# Side-chain swaps in a minibinder against a YrhA family protein

The target is a YrhA family protein from Alphaproteobacteria.

Target sequence: MKELLGKIADEQAAAAEFIQGPAAPQDIEALATALKIQMSATLPDDMRAYLSLSNGTDFNGLVLYGAFQSTDKPGPGGFWQGLIAANSEWREAGDHDTYVILGETGMDLLTVGLRGQSATSRDRMSGDQIESFPSVAAMLESYLLQHIHA

Starting binder sequence: MKIIAREPFKGFDGDTEVYEENGKIYIPFDVDEDASEEEIREKARKIYKRNLKRIFELERKYGYRFSSLYEIDEDGQAYIVLKRDEFFRRR

Predicted starting complex, target first:
């Protein structure tokens, strides 16, 4: 995880793009609380670990959501799409209320069950399951690796 | 649609003609005449994932991010369709 995110940050710095720092611990806890209240969902430990390293990712067609919009780094590569806001949009657009979407590509959704179980990539258009992963961390690393080596 | 490039996409014999129309990019791929919608979708996804680098290079060339889907024209030709990603409109 940390090594892959470091490679992304080095490429983004070389391109003069904004690099997302860690989410503040209080934002991660606020996200966990908001997820429980607004979506009846648990923030998975692996997603907490990711947010502690990077408050979202936007790289080579991979988007991983941050805790909340960053107020300190607006512009290209700055994240204003928080995880809850993104899920609200997806749920308004389709039948996506039985899982939490953690990120997206041009063809896939990266999802987890409401209790933090069953890390699953899904077809962006239908929501149909494509691939199951042993953990959220394994899913995120698989997509980071694919989009680094793309 | 007009041809805008020929690109060496993985999984094709030779370069693939890439088309543009109304801000969308069309990458044709072959499907069997009898292919189901699910078989076409699975092939589109396989080609998309196999060619992420080339698709991202097209994003850089045109200056915006794509979301991707597939379409089938009236003659039965299948395309991966790259269109401007609507989610970035919220920045």
């Amino acid at each position: 995880m940390k090594e892959l995110l470091g490679k992304i940050a080095d490429e983004q710095a070389a391109a003069a793009e904004f690099i997302q720092g860690p989410a503040a611990p209080q934002d991660i806890e606020a996200l966990a609380t908001a997820l429980k209240i607004q979506m009846s969902a648990t923030l998975p430990d692996d997603m907490r670990a990711y947010l502690s390293l990077s408050n979202g990712t936007d790289f080579n067609g991979l988007v991983l959501y941050g805790a909340f919009q960053s107020t300190d780094k607006p512009g290209p590569g700055g994240f204003w799409q928080g995880l809850i806001a993104a899920n609200s949009e997806w749920r308004e657009a389709g039948d996506h209320d039985t899982y939490v979407i953690l990120g997206e590509t041009g063809m896939d959704l990266l999802t987890v069950g409401l209790r933090g179980q069953s890390a699953t990539s899904r077809d962006r258009m239908s929501g149909d399951q494509i691939e199951s992963f042993p953990s959220v961390a394994a899913m995120l690393e698989s997509y980071l690796l694919q989009h680094i080596h793309a | 649609m007009k041809i805008i490039a020929r690109e060496p996409f993985k999984g094709f014999d030779g370069d693939t003609e890439v088309y543009e129309e109304n801000g969308k990019i069309y990458i044709p791929f072959d499907v069997d005449e009898d292919a189901s919608e699910e078989e076409i979708r699975e092939k589109a996804r396989k080609i998309y994932k196999r060619n992420l680098k080339r698709i991202f290079e097209l994003e850089r060339k045109y200056g915006y991010r794509f979301s991707s889907l597939y379409e089938i024209d009236e003659d039965g030709q299948a395309y991966i369709v790259l269109k401007r990603d609507e989610f970035f409109r919220r920045r």

All structures and outcomes here are computed predictions, and none has been confirmed by experiment.

Mutant 1. S68G/F88A, a pair of loop swaps, is predicted to be harmless but no improvement, so the starting design remains the running best. Binder Ser68 rests against target Gly106 and Met107 and makes a backbone-to-backbone hydrogen bond with Gly106. Glycine loses the packing but keeps the bond, which needs no side chain. Binder Phe88 only grazes target Gln81, so alanine gives up little, and binder Leu69 gains contact with target Met125.

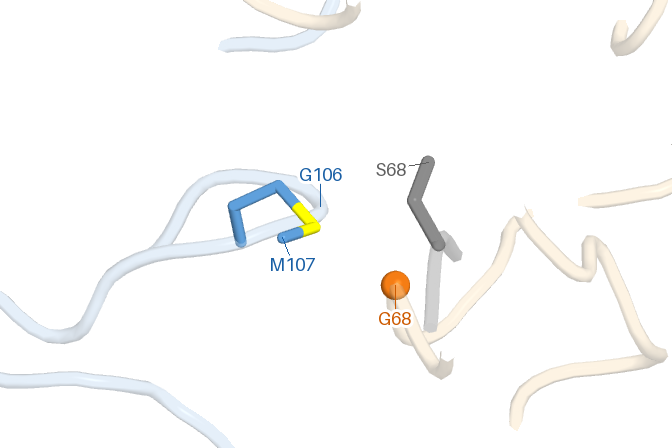
S68G beside target Gly106 and Met107, with the old side chain in gray, the new residue in orange and target residues in blue. Throughout, dashed lines are the polar contacts of just the one model drawn; some don't hold up in repeat predictions, and the text doesn't count them.

Mutant 2. Y48L/L52K, in the first helix, underperforms in silico and is dropped. Binder Tyr48 lies on target Gly106 and Met107 and hydrogen-bonds to the Gly106 backbone, while binder Leu52 sits against target His147 and Ala150. The mutant has no reliable placement, so its contacts are unknown. Leucine lacks the ring and hydroxyl, and lysine brings charge to a packing site; either could be responsible.

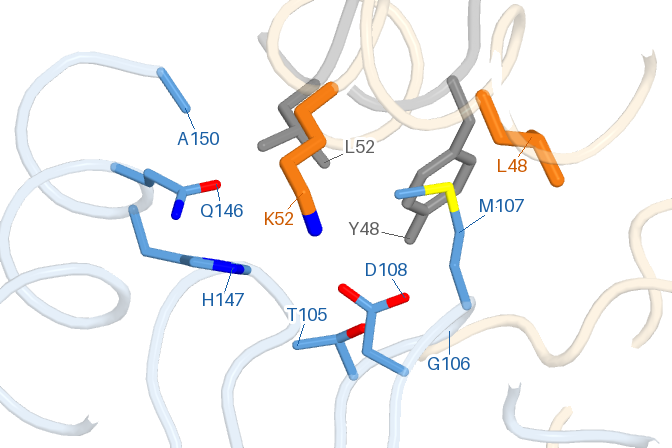
Y48L/L52K with target Gly106, Met107, His147, Ala150 and their neighbors.

Mutant 3. K49W/K53M, in the same helix, is predicted to destabilize the complex. Binder Lys49 forms a salt bridge with target Asp108 and a hydrogen bond with target Tyr143, and binder Lys53 touches target Ala150. How the mutant docks is uncertain. Placing a bulky, neutral indole beside the aspartate is a plausible cost, but the methionine may contribute too.

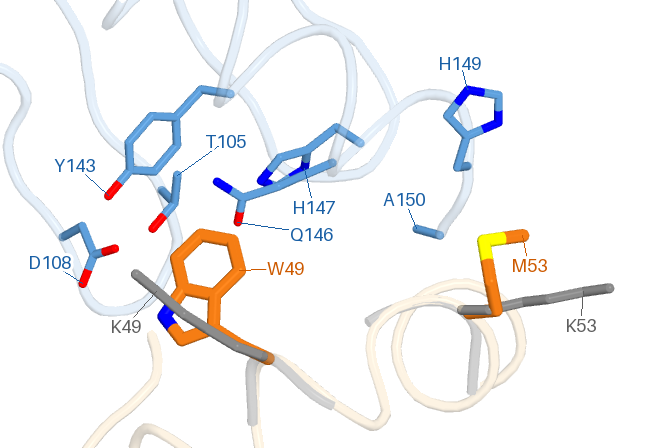
K49W/K53M laid onto the running best's pose, near target Asp108, Tyr143 and Ala150.

Mutant 4. The loop swaps F66Q/R90W are predicted to be harmful. Binder Phe66 only brushes target Gly106, whereas binder Arg90 pairs with target Glu89. Tryptophan cannot make that salt bridge, which suggests one cause, although without a trustworthy model of the complex I would not clear the glutamine.

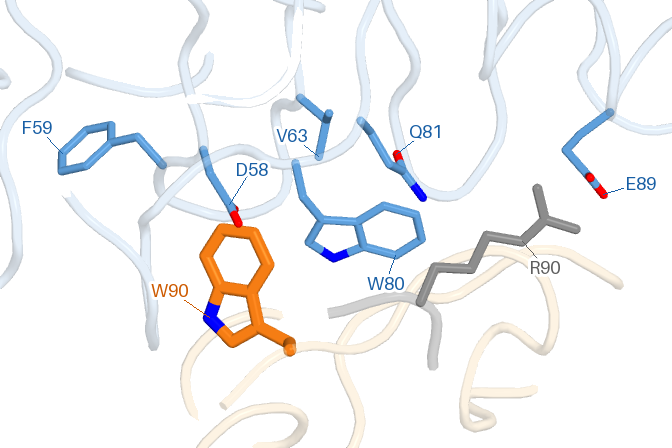
R90W laid onto the running best's pose, near target Asp58, Trp80 and Glu89.

Mutant 5. With S67N/D85Y, again in loops, the predicted effect is neutral, and neither swap is kept. Binder Asn67 packs against target Arg124, which the serine hardly reaches. Binder Asp85 bridges to that arginine but also lies near the like charge of target Glu104; tyrosine removes both attraction and repulsion and makes little contact itself. The binder shifts, bringing its Leu69 and Tyr70 onto target Met125, while its Ser68 and Arg91 lose their bonds to target Gly106 and Asp58, respectively. Gains and losses may simply cancel.

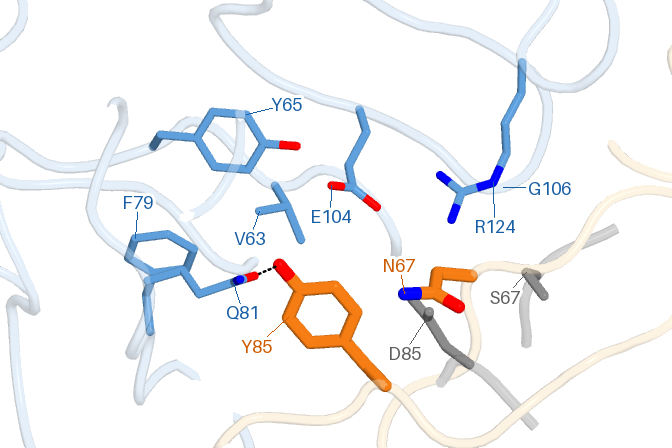
S67N/D85Y with target Val63, Glu104, Gly106 and Arg124.

Mutant 6. R45Y/R91K underperforms the running best in silico. From the first helix, binder Arg45 forms salt bridges with target Asp108 and Asp123 and leans on target Ile130. Binder Arg91, at the C terminus, pairs with target Asp58. The mutant cannot be placed with confidence, but since lysine preserves the terminal charge, I suspect the loss of the cation between two aspartates.

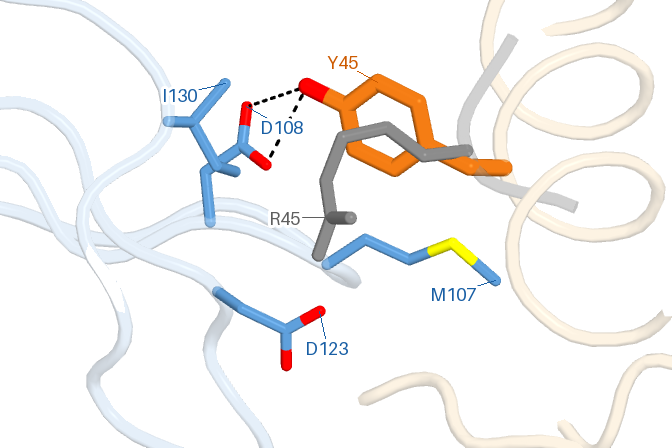
R45Y among target Met107, Asp108, Asp123 and Ile130.

Mutant 7. R45Y/R91Q is also predicted to be harmful. Neither new side chain can replace the arginines' salt bridges, and again no dependable binding mode emerges. The swap shared with mutant 6 points toward binder position 45, though it is never tested alone. The starting design is still the running best.

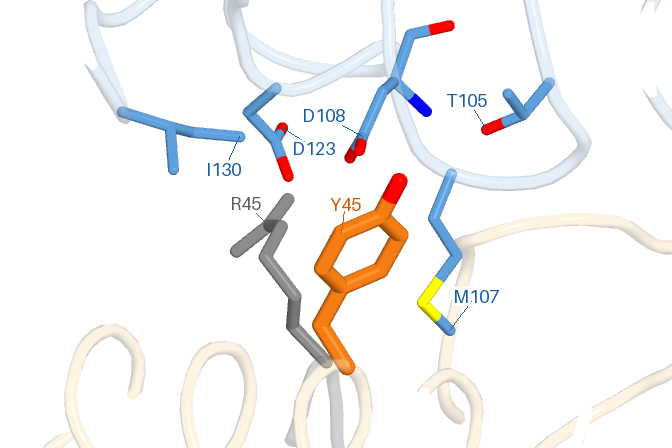
R45Y laid onto the running best's pose, near target Asp108, Asp123 and Ile130.

Mutant 8. Y48W/F56Y, two aromatic swaps in the first helix, is predicted to leave the complex about as stable and is not carried forward. Binder Trp48 still covers target Gly106 and Met107 but loses the tyrosine's hydrogen bond. Binder Tyr56 keeps the phenylalanine's contact with target Asn60 and adds packing and a hydrogen bond at the backbone of target Gly61. One bond may be compensating for the other.

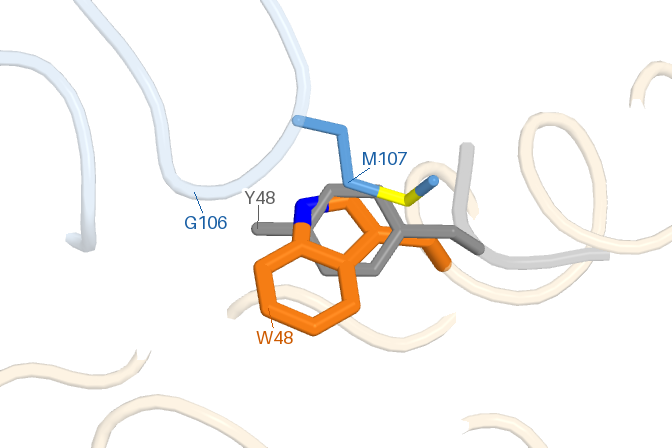
Y48W against target Gly106 and Met107.

Mutant 9. In silico, L52Y/F87Y underperforms. Binder Leu52 fits against target His147 and Ala150, and binder Phe87, in a loop, lies on target Trp90. The mutant's placement is too uncertain to read contacts from. Tyrosine may be too large at position 52, or its hydroxyl may be unwelcome at 87.

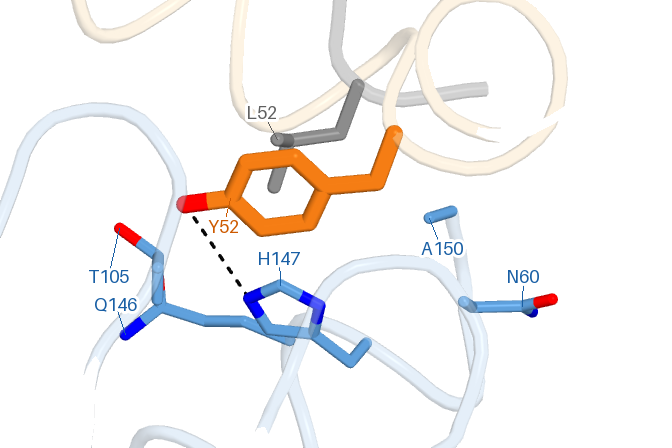
L52Y near target Asn60, His147 and Ala150.

Mutant 10. K49Y/L52I is predicted to stabilize the complex and becomes the running best. Binder Tyr49 trades the lysine's salt bridge and its bond to target Tyr143 for hydrogen bonds to target Thr105 and Asp108, with packing against Asp108 and Gln146. Binder Ile52 retains the leucine's contacts with target His147 and Ala150. As the binder shifts, its Leu69 meets target Met125 and its Arg91 switches from target Asp58 to Glu89. Tyrosine may suit this site because it offers a ring tipped with a hydroxyl, which the tryptophan of mutant 3 lacks, but the credit belongs to the pair.

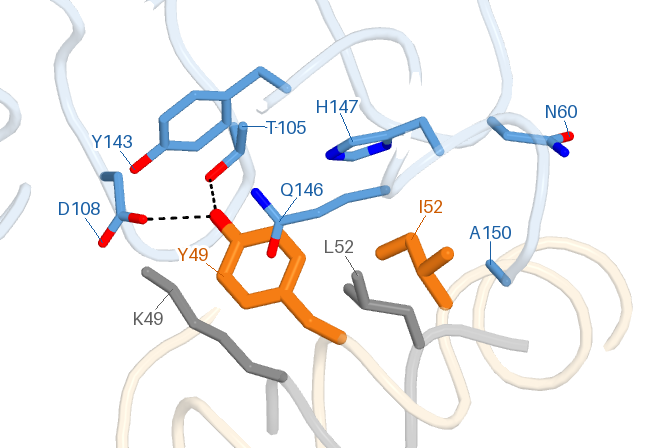
K49Y/L52I with target Thr105, Asp108, Gln146, His147 and Ala150.

Mutant 11. R41H/R91E is predicted to be harmful relative to the new running best. In the first helix, binder His41 hydrogen-bonds to target Asp123 but gives up the arginine's salt bridge with target Asp128. Binder Arg91 engages target Glu89 and Gln69, whereas glutamate finds no lasting partner. Binder Phe88 gains contact with target Trp80, and binder Leu69 leaves target Met125. Making the binder more negative against an acidic surface is the likely problem.

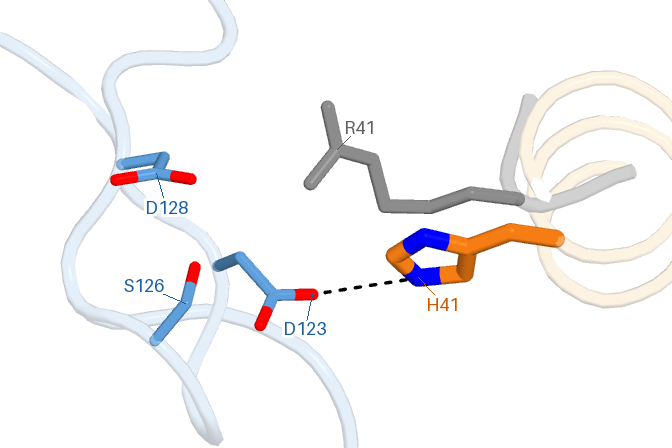
R41H beside target Asp123, Ser126 and Asp128.

Mutant 12. A44M/F66A outperforms the running best in silico by a wide margin and replaces it. In the first helix, binder Ala44 scarcely reaches target Met107, while the longer, flexible methionine packs against it. Binder Phe66 has no persistent contact at this stage, yet alanine settles onto target Gly106, perhaps because a small residue lets the loop approach. Binder Tyr49 moves its packing from target Asp108 to Met107, binder Arg60 gains a salt bridge with target Glu17, and binder Arg65 bonds to the backbone of target Gly61. Binder Arg41 and Arg45 let go of target Asp128 and Ile130, respectively, so those contacts look dispensable. Either swap, or both, could drive the gain.

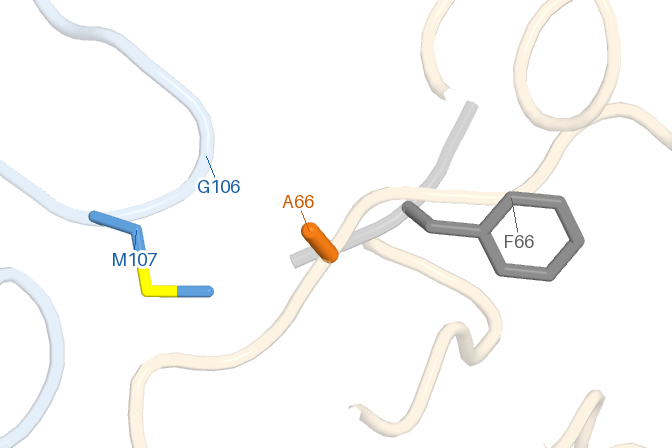
F66A near target Gly106 and Met107, with the previous binder laid onto the new pose.

Mutant 13. R45Q/F87Y is predicted to destabilize the complex severely. The salt bridge from binder Arg45 to target Asp108 disappears, and the binder repositions. Its Gln45 now lies on target Phe79 and Glu89, while its residue 87 leaves target Trp90 and Ala93 for Thr105, Gln146 and His147. This fits Arg45 acting as an anchor, but F87Y also appears in mutant 9 and may share the blame.

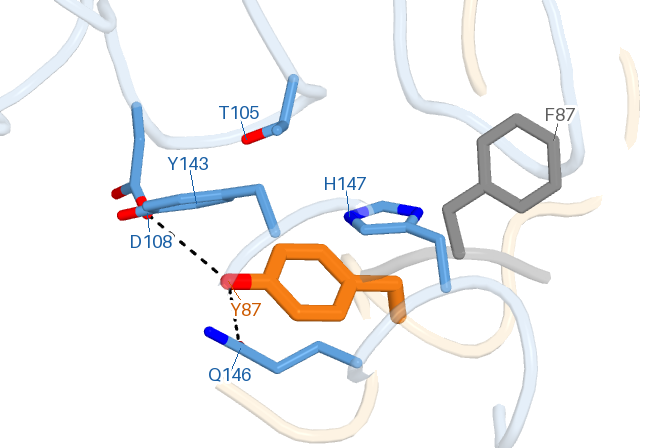
F87Y near target Thr105, Gln146 and His147, with the previous binder laid onto the new pose.

Mutant 14. Y48F/R65I is predicted to be very harmful and is discarded. Binder Phe48 keeps the packing on target Gly106 and Met107 but has no hydroxyl to bond to the backbone. Binder Arg65, in a loop, bonds to target Gly61, bridges to Glu104 and lies across Thr105 and Gly106. Isoleucine loses all of this and merely grazes target Arg124. Relieving the repulsion between the two arginines apparently cannot make up for the combined losses.

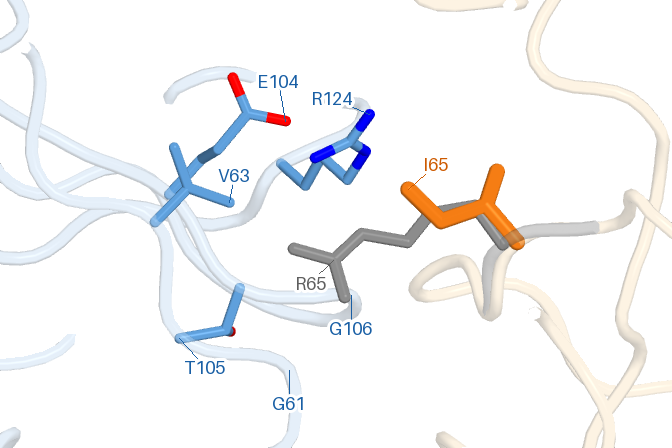
R65I with target Gly61, Glu104, Thr105, Gly106 and Arg124.

Mutant 15. T16V/K53S is predicted to be helpful and is kept. Binder Lys53 by now only rests against target Asn60, whereas the short serine hydrogen-bonds to both Asn60 and the backbone of target Ala150. Binder residue 16, in the second strand, makes no sustained contact before or after. The new bonds are the visible explanation, though valine favors strands and could help through the binder's own fold.

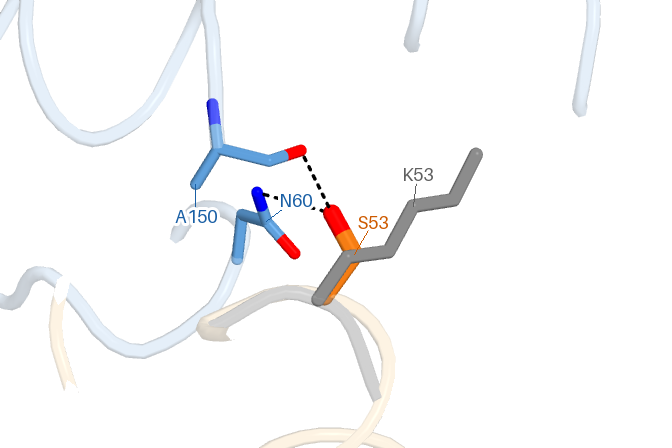
K53S beside target Asn60 and Ala150.

Mutant 15 is the best design overall. It carries T16V/A44M/K49Y/L52I/K53S/F66A, far outperforms the starting design in silico and has a confidently predicted interface.

Final binder sequence: MKIIAREPFKGFDGDVEVYEENGKIYIPFDVDEDASEEEIREKMRKIYYRNISRIFELERKYGYRASSLYEIDEDGQAYIVLKRDEFFRRR

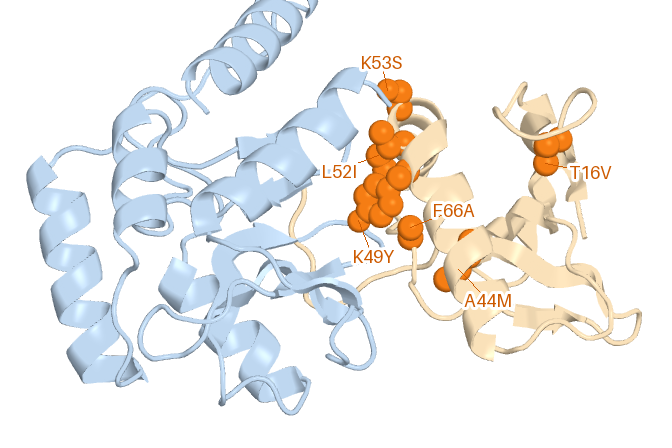
The final complex, with the target in pale blue, the binder in pale orange and side chains that differ from the start as orange spheres.

The predictions favor a binder whose first helix covers target Thr105 to Asp108 with both packing and hydrogen bonds. On the binder, that means methionine at 44 to reach target Met107, arginine at 45 to pair with target Asp108, and tyrosines at 48 and 49, each using its ring and its hydroxyl. Farther along the helix, they favor a branched aliphatic residue at 52, a small hydrogen-bonding one at 53 and an aromatic at 56, which together meet target Asn60, Gly61, His147 and Ala150. In the following binder loop, they favor arginine at 65 for target Glu104 and a small residue at 66 against target Gly106.

Because every swap comes paired with another, the cautions are inferences. The predictions disfavor removing the binder's arginines at 45 and 65, putting lysine or tyrosine at 52, dropping the hydrogen bond at 48 without compensation, and making the C-terminal tail less positive where it faces the target's acidic residues.